Mutating a nanobody against bacterial glutaredoxin

The target was a bacterial glutaredoxin: MPLIKIYTWNYCPYCVRAKRFFEEKGWTYEEVNLDGKDDEMQKLIEKTHHRTVPQIFIGEVFIGGYTDMMEKERSGELAKIVENQ

The starting binder was this nanobody, numbered sequentially along its chain: QVQLVESGGGLVQAGGSLRLSCAASGRTSSNYEIGWFRRAPGKEREFVATILLINDLTFYTDSVKGRFTISRDHAKNTVSLQMNSLRPEDTAVYYCAAGRWGAEGNTEENYDYWGQGTRVTVSA

Predicted complex (target, then binder):
Amino acid sequence: MPLIKIYTWNYCPYCVRAKRFFEEKGWTYEEVNLDGKDDEMQKLIEKTHHRTVPQIFIGEVFIGGYTDMMEKERSGELAKIVENQ
Amino acid sequence: QVQLVESGGGLVQAGGSLRLSCAASGRTSSNYEIGWFRRAPGKEREFVATILLINDLTFYTDSVKGRFTISRDHAKNTVSLQMNSLRPEDTAVYYCAAGRWGAEGNTEENYDYWGQGTRVTVSA
Repeated sequence: MPLIKIYTWNYCPYCVRAKRFFEEKGWTYEEVNLDGKDDEMQKLIEKTHHRTVPQIFIGEVFIGGYTDMMEKERSGELAKIVENQ
Repeated sequence: QVQLVESGGGLVQAGGSLRLSCAASGRTSSNYEIGWFRRAPGKEREFVATILLINDLTFYTDSVKGRFTISRDHAKNTVSLQMNSLRPEDTAVYYCAAGRWGAEGNTEENYDYWGQGTRVTVSA
């Protein structure tokens, strides 16, 4: 099982949905809450060019946000990403 | 704790230009963004453009890319939207909005502060 990392804020409904999805799958994940961590937030946005939370990584693969992840789940692509890690 | 005041709306012919301005007052942090939404008659308010306060990176909805430019004046604490090559479908009330990072989906629920709006009318 690859490392799942999710970058979040407090009071982020789509972050809650993403974490719930991982939990329902039985997938463990590391949450990095970016509140009060402006330098980390800046580095992440510059790296991914993605300005919203959540930001989801499975291993080294950037998934995007919650909507991106659910599209990949629907297509079967998410399972392949997890398997190829 | 943030007050936003828009200006610069008006009537313009298609192909013309307008520059909107948003004066921001009050306390913001570097993890905020300030951007623009618009509401056309009979439609829902939609995301137009935003600028991140942490690094001035800009993001645009597809229909305005290449025509609109969002920018920031740090000294005056204003955010501007330069609108070029205007089309009748750009006709709307334009709203300045501020919040911590845009939530996924560019939905208005994720912005804490809103201006009153400025009307832009683009005639054929």

All structures and outcomes here were computed, and none was confirmed by experiment.

The first candidate carried L57->M in the binder's CDR2 loop, where leucine only grazed target I45 and H49. The mutation was predicted to strengthen binding, and it entered the baseline. Methionine rested against target I45, E46 and H49, so in this setting its longer, flexible side chain may have reached the helix and adjoining loop more easily.

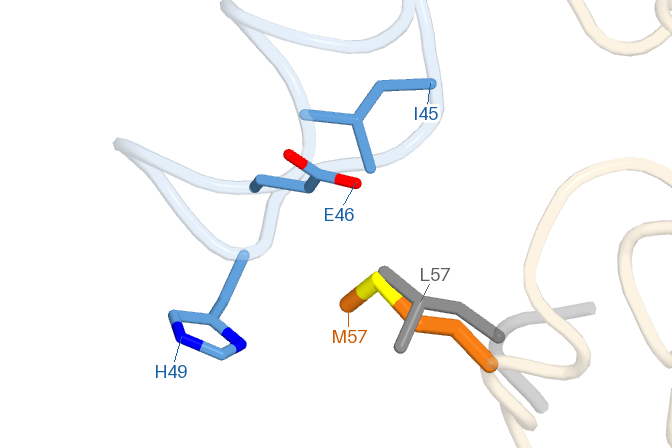
L57->M beside target I45, E46 and H49, with the old side chain gray, the new one orange and target residues blue. In every panel, a dashed line is a polar contact in that particular model; the discussion ignores those that don't recur across predictions.

F59->I + G102->T changed a CDR2 ring lying against target H49 and R51, and a CDR3 glycine whose backbone hydrogen-bonded to that of target V53. With the pair introduced, predicted affinity fell sharply, and the baseline stood. The complex could not be modelled reliably, leaving the cause unresolved.

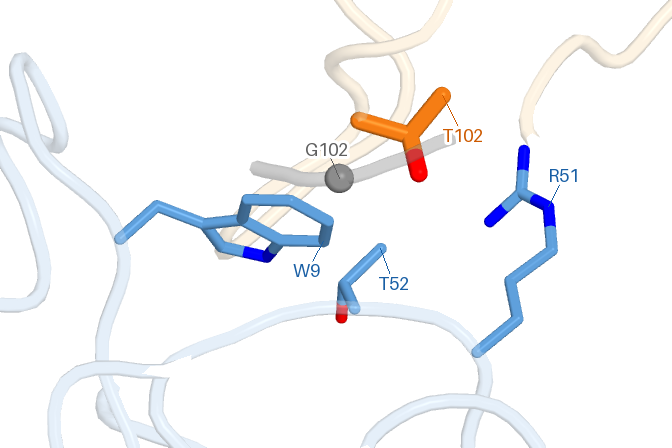
G102->T, overlaid on the earlier pose, near target W9, R51 and T52.

R100->H + G102->E replaced the same glycine along with a CDR3 arginine that touched target W9 and formed a salt bridge with target D35. As a result, computed affinity decreased greatly, and both were dropped. No dependable binding geometry emerged to show which mutation mattered.

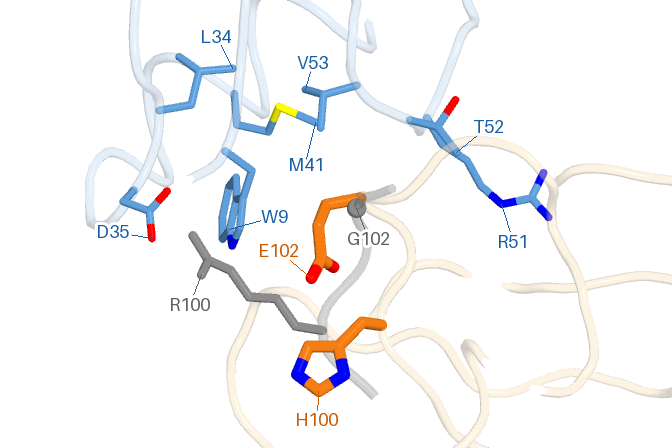
R100->H + G102->E among target W9, D35, R51 and V53.

In N55->F + A103->V, the CDR2 asparagine had hydrogen-bonded to target E46, while the CDR3 alanine had brushed target T52 and V53. This candidate showed a large predicted gain in affinity and became the baseline. Binder F55 lay across D38, Q42 and I45 of the target helix, and binder V103 met target W9 and C12. Nearby, binder I54 shifted from target Q42 to D38, and binder F59 took over from L52 against target I45. Both larger side chains plausibly buried more nonpolar surface, though their shares could not be separated.

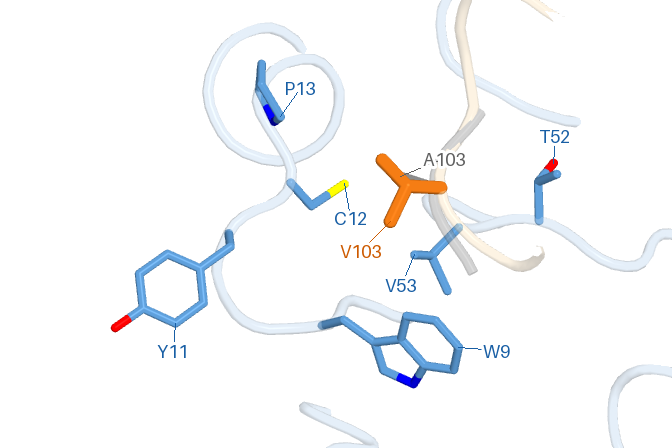
A103->V near target W9, C12, T52 and V53.

M57->L restored the original leucine where methionine now touched target I45 and E46. Predicted binding held about steady, and methionine stayed. Leucine reached the same two residues, suggesting that either hydrophobic side chain served once F55 and V103 were in the binder.

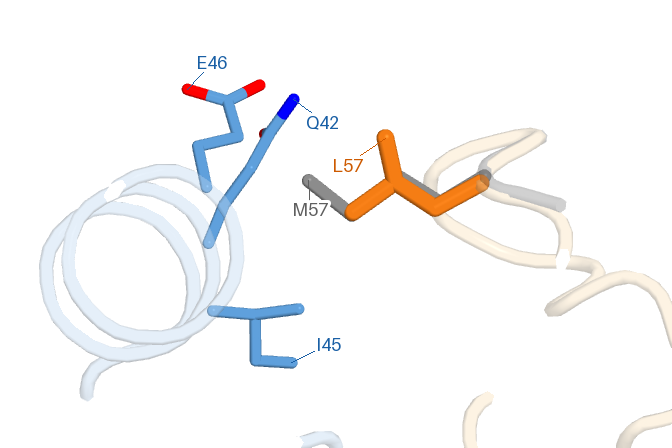
M57->L beside target Q42, I45 and E46.

M57->F + F59->H altered that methionine and the nearby phenylalanine, which lay against target I45, H49 and R51. The prediction placed the pair far below the baseline, and it was set aside. Without a trustworthy structure, crowding by the rigid ring at 57 and added polarity at 59 both remained guesses.

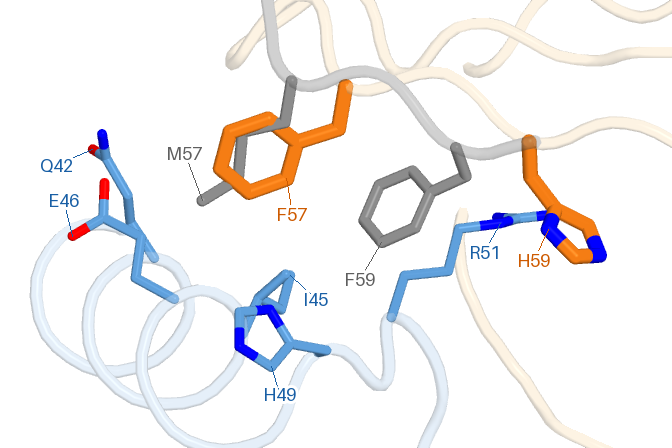
M57->F + F59->H near target I45, E46, H49 and R51.

S29->P + V103->Y involved a CDR1 serine with no lasting target contact and the valine beside target W9 and C12. The mutations strengthened modelled binding, and both joined the baseline. Proline made no stable contact either, while tyrosine kept the valine's partners. A broad aromatic ring probably suited the target's tryptophan better, although proline could have helped indirectly by stiffening CDR1.

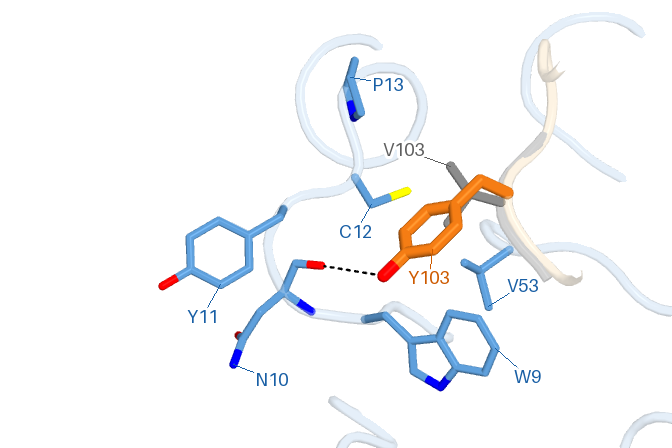
V103->Y beside target W9, Y11, C12 and V53.

M57->L + Y103->A exchanged the methionine on target I45 and E46 and the tyrosine on target W9 and C12. With these in place, expected affinity dropped steeply, and the baseline was retained. Leucine preserved the helix contacts, but alanine only skimmed target T52, and binder E104 lost a backbone hydrogen bond to target V53. Since M57->L alone had been roughly neutral, removal of the ring was the likely cause.

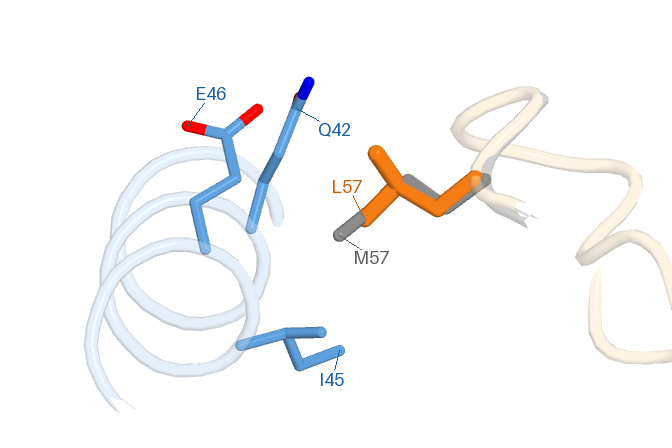
M57->L with target Q42, I45 and E46.

F55->N + Y103->A returned two positions to their starting residues, replacing the same tyrosine and a phenylalanine that by now covered target D38, M41, Q42 and I45. Predicted affinity decreased greatly as a result, and neither was kept. Asparagine regained its hydrogen bond to target E46, and alanine made only glancing contacts. Binder L52, I54 and F59 each lost packing, while binder N31 and F47 gained some. The new contacts apparently could not replace the surface buried by two aromatic rings.

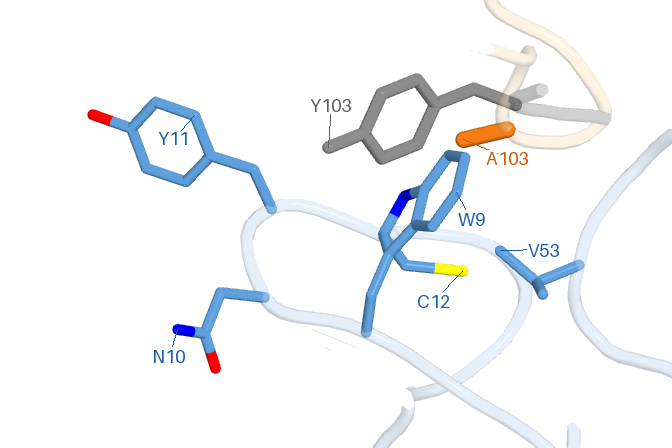
Y103->A near target W9, Y11, C12 and V53.

T50->V + L52->I changed two CDR2 residues that both leaned on target R51. The candidate registered a loss in computed affinity and was not adopted. Both replacements still touched R51, but binder W101 lost its contact with that arginine, and binder F55 came away from target M41 and I45. Small changes of shape or polarity here may have disturbed the neighbouring packing.

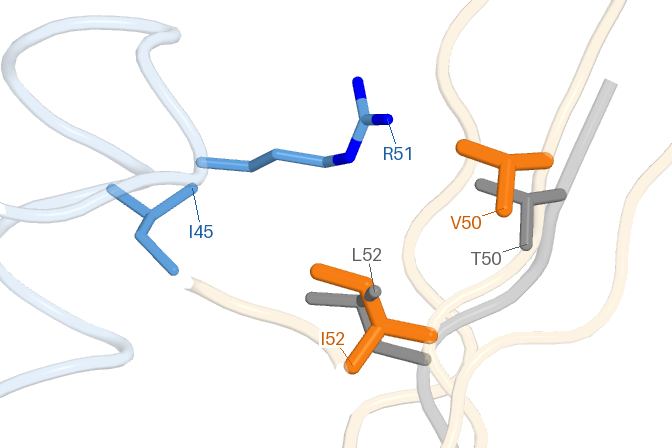
T50->V + L52->I beside target I45 and R51.

P29->F + F55->S replaced the CDR1 proline, which had no steady partner, and the ring spanning target D38, M41, Q42 and I45. Modelled binding worsened greatly, leaving the baseline in place. Binder F29 found no partner either, and serine offered just a hydrogen bond to target Q42. Binder L52 and W101 also lost their packing against target R51. Uncovering the helix seemed the likelier cause, though this pair did not isolate it.

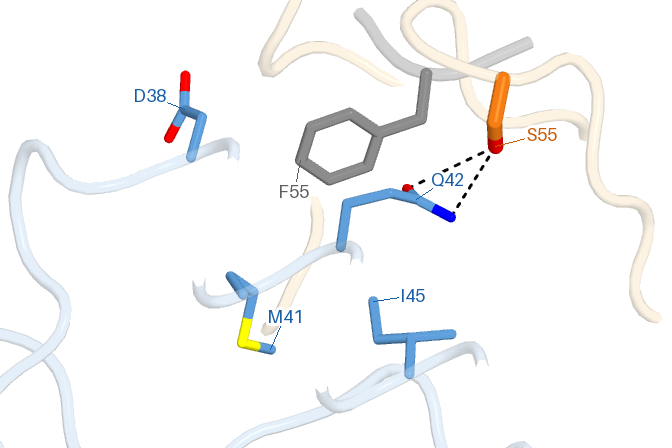
F55->S against target D38, M41, Q42 and I45.

E33->Q + F59->Y altered the CDR1 glutamate that formed a salt bridge with target R51 and the phenylalanine touching target I45 and R51. The pair ranked far below the baseline in predicted binding and was discarded. Glutamine held no stable contact, while tyrosine both touched and hydrogen-bonded to R51. Binder R100 regained target W9 and D35, but CDR2 packing thinned. A neutral hydrogen bond was probably a poor substitute for the charge pair, although the tyrosine may have carried its own cost.

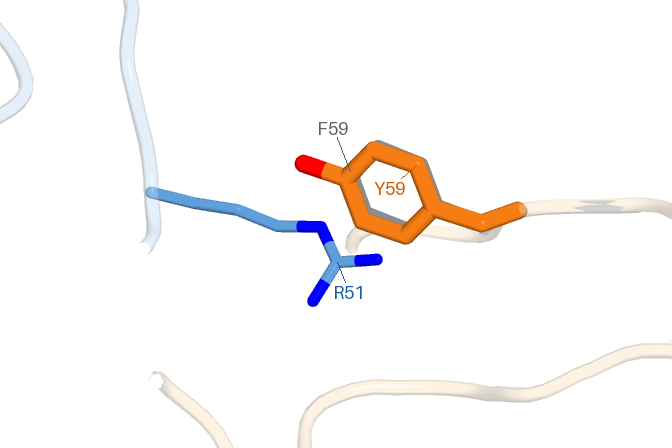
F59->Y beside target R51, with the earlier binder overlaid on the new pose.

F55->V changed only the ring lying over target D38, M41, Q42 and I45. It was predicted to weaken binding severely, so phenylalanine remained. Of those four residues, valine reached only Q42. This isolated the importance of binder position 55 and suggested that hydrophobicity was insufficient without the size to span neighbouring helical turns.

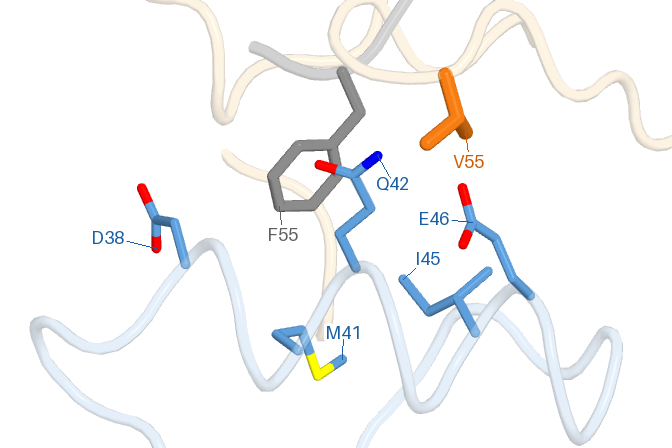
F55->V with target D38, M41, Q42, I45 and E46.

G102->H added a side chain where the binder's backbone paired with that of target V53. With histidine introduced, computed affinity fell a long way, and glycine was kept. The backbone bond survived and histidine touched target W9, but binder W101 lost W9 and binder F55 lost target M41. The new ring appeared to compete with the binder's own tryptophan for room.

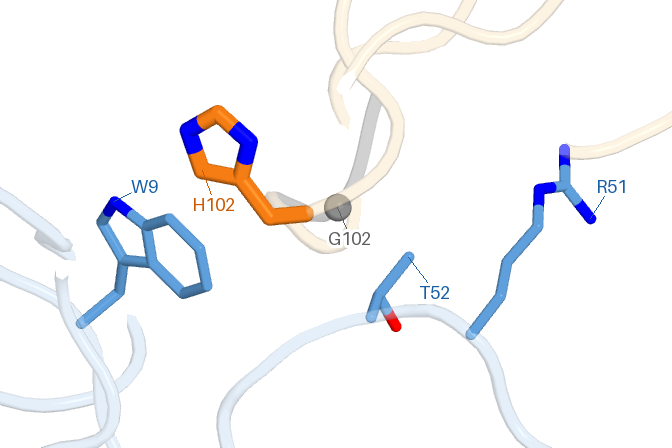
G102->H near target W9, R51 and T52.

E33->D + Y111->T changed the glutamate paired with target R51 and a CDR3 tyrosine that lightly touched the same arginine. In consequence, expected affinity decreased sharply, and the baseline stood. Aspartate kept the charge and might have been too short for the salt bridge, but there was no reliable model of the complex to test that or to clear the second mutation.

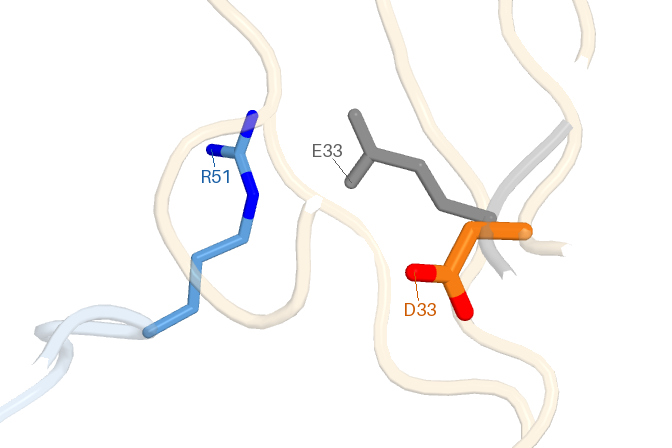
E33->D, overlaid on the earlier pose, beside target R51.

G102->F placed a nonpolar ring on the glycine that bonded to the backbone of target V53. The result was a large predicted loss in affinity, and glycine again stayed. The backbone bond persisted and binder Y103 gained target Y11, but phenylalanine took up contact with target W9 while binder W101 lost it. The resemblance to histidine pointed to bulk as the problem, whatever the polarity.

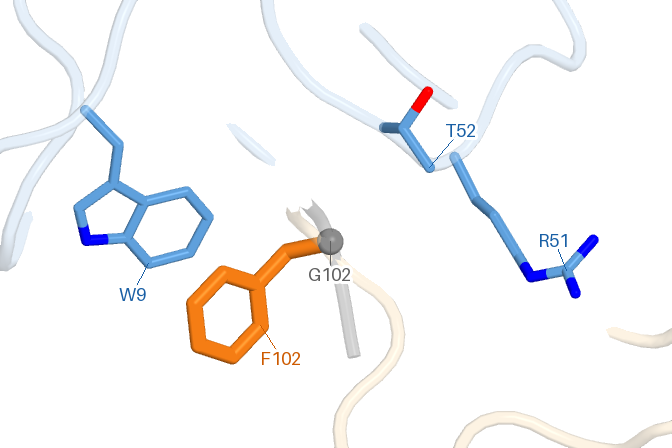
G102->F near target W9, R51 and T52.

R100->Y + W101->L replaced an arginine that by now had no steady contact and a CDR3 tryptophan nestled among target W9, M41, I45 and R51. Predicted binding worsened greatly, and the pair was rejected. Tyrosine touched target W9 and Y11 and hydrogen-bonded to the Y11 backbone. Leucine kept only W9 of the tryptophan's partners and took over the bond to target V53 from binder G102, while binder Y103 lost target W9 and C12. CDR3 seemed to have slipped along the target, an effect that either mutation could have driven.

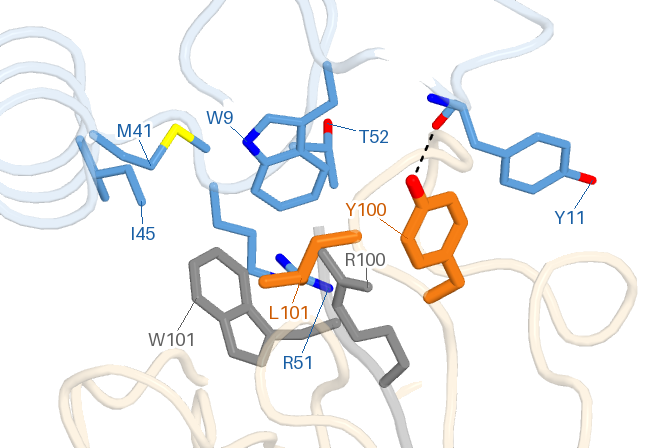
R100->Y + W101->L among target W9, Y11, M41, I45 and R51.

The best design overall carried S29->P + N55->F + L57->M + A103->Y. Its interface was modelled with confidence, and it was predicted to bind far better than the starting nanobody.

Its sequence was: QVQLVESGGGLVQAGGSLRLSCAASGRTPSNYEIGWFRRAPGKEREFVATILLIFDMTFYTDSVKGRFTISRDHAKNTVSLQMNSLRPEDTAVYYCAAGRWGYEGNTEENYDYWGQGTRVTVSA

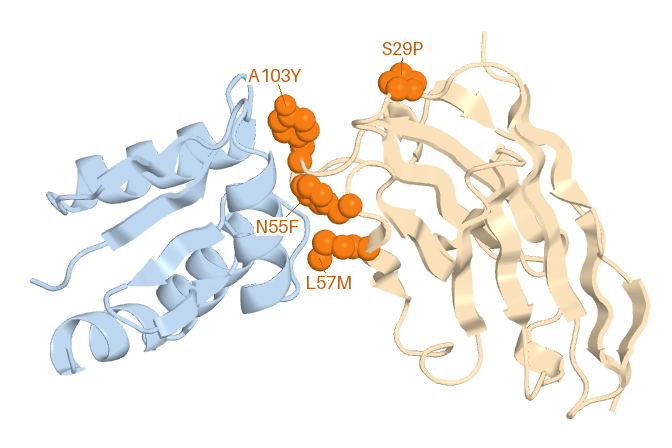
The final complex, with the target pale blue, the binder pale orange and side chains that differ from the start as orange spheres.

Against this target, the predictions favored large aromatic side chains on two patches. Binder F55 covered the target helix at D38, M41, Q42 and I45, binder Y103 covered target W9 and C12, and binder W101 bridged the two. The evidence was most direct for position 55, strong for 103, and limited to a paired mutation for 101. Binder position 57 accepted methionine or leucine once F55 and V103 were present, and P29 had no demonstrated role of its own.

The predictions also favored surrounding target R51 with the negative charge of binder E33 and the packing of binder T50, L52 and F59. Even conservative changes there fared worse, though all came in pairs. In CDR3, glycine at 102 paired with the backbone of target V53 while apparently leaving room for binder W101. Binder E104, never mutated, hydrogen-bonded to target V53, Y66 and T67. The changes to avoid, by these predictions, were small residues at 55 and 103, bulk at 102, and disturbance around target R51, even where a mutation brought a new contact of its own.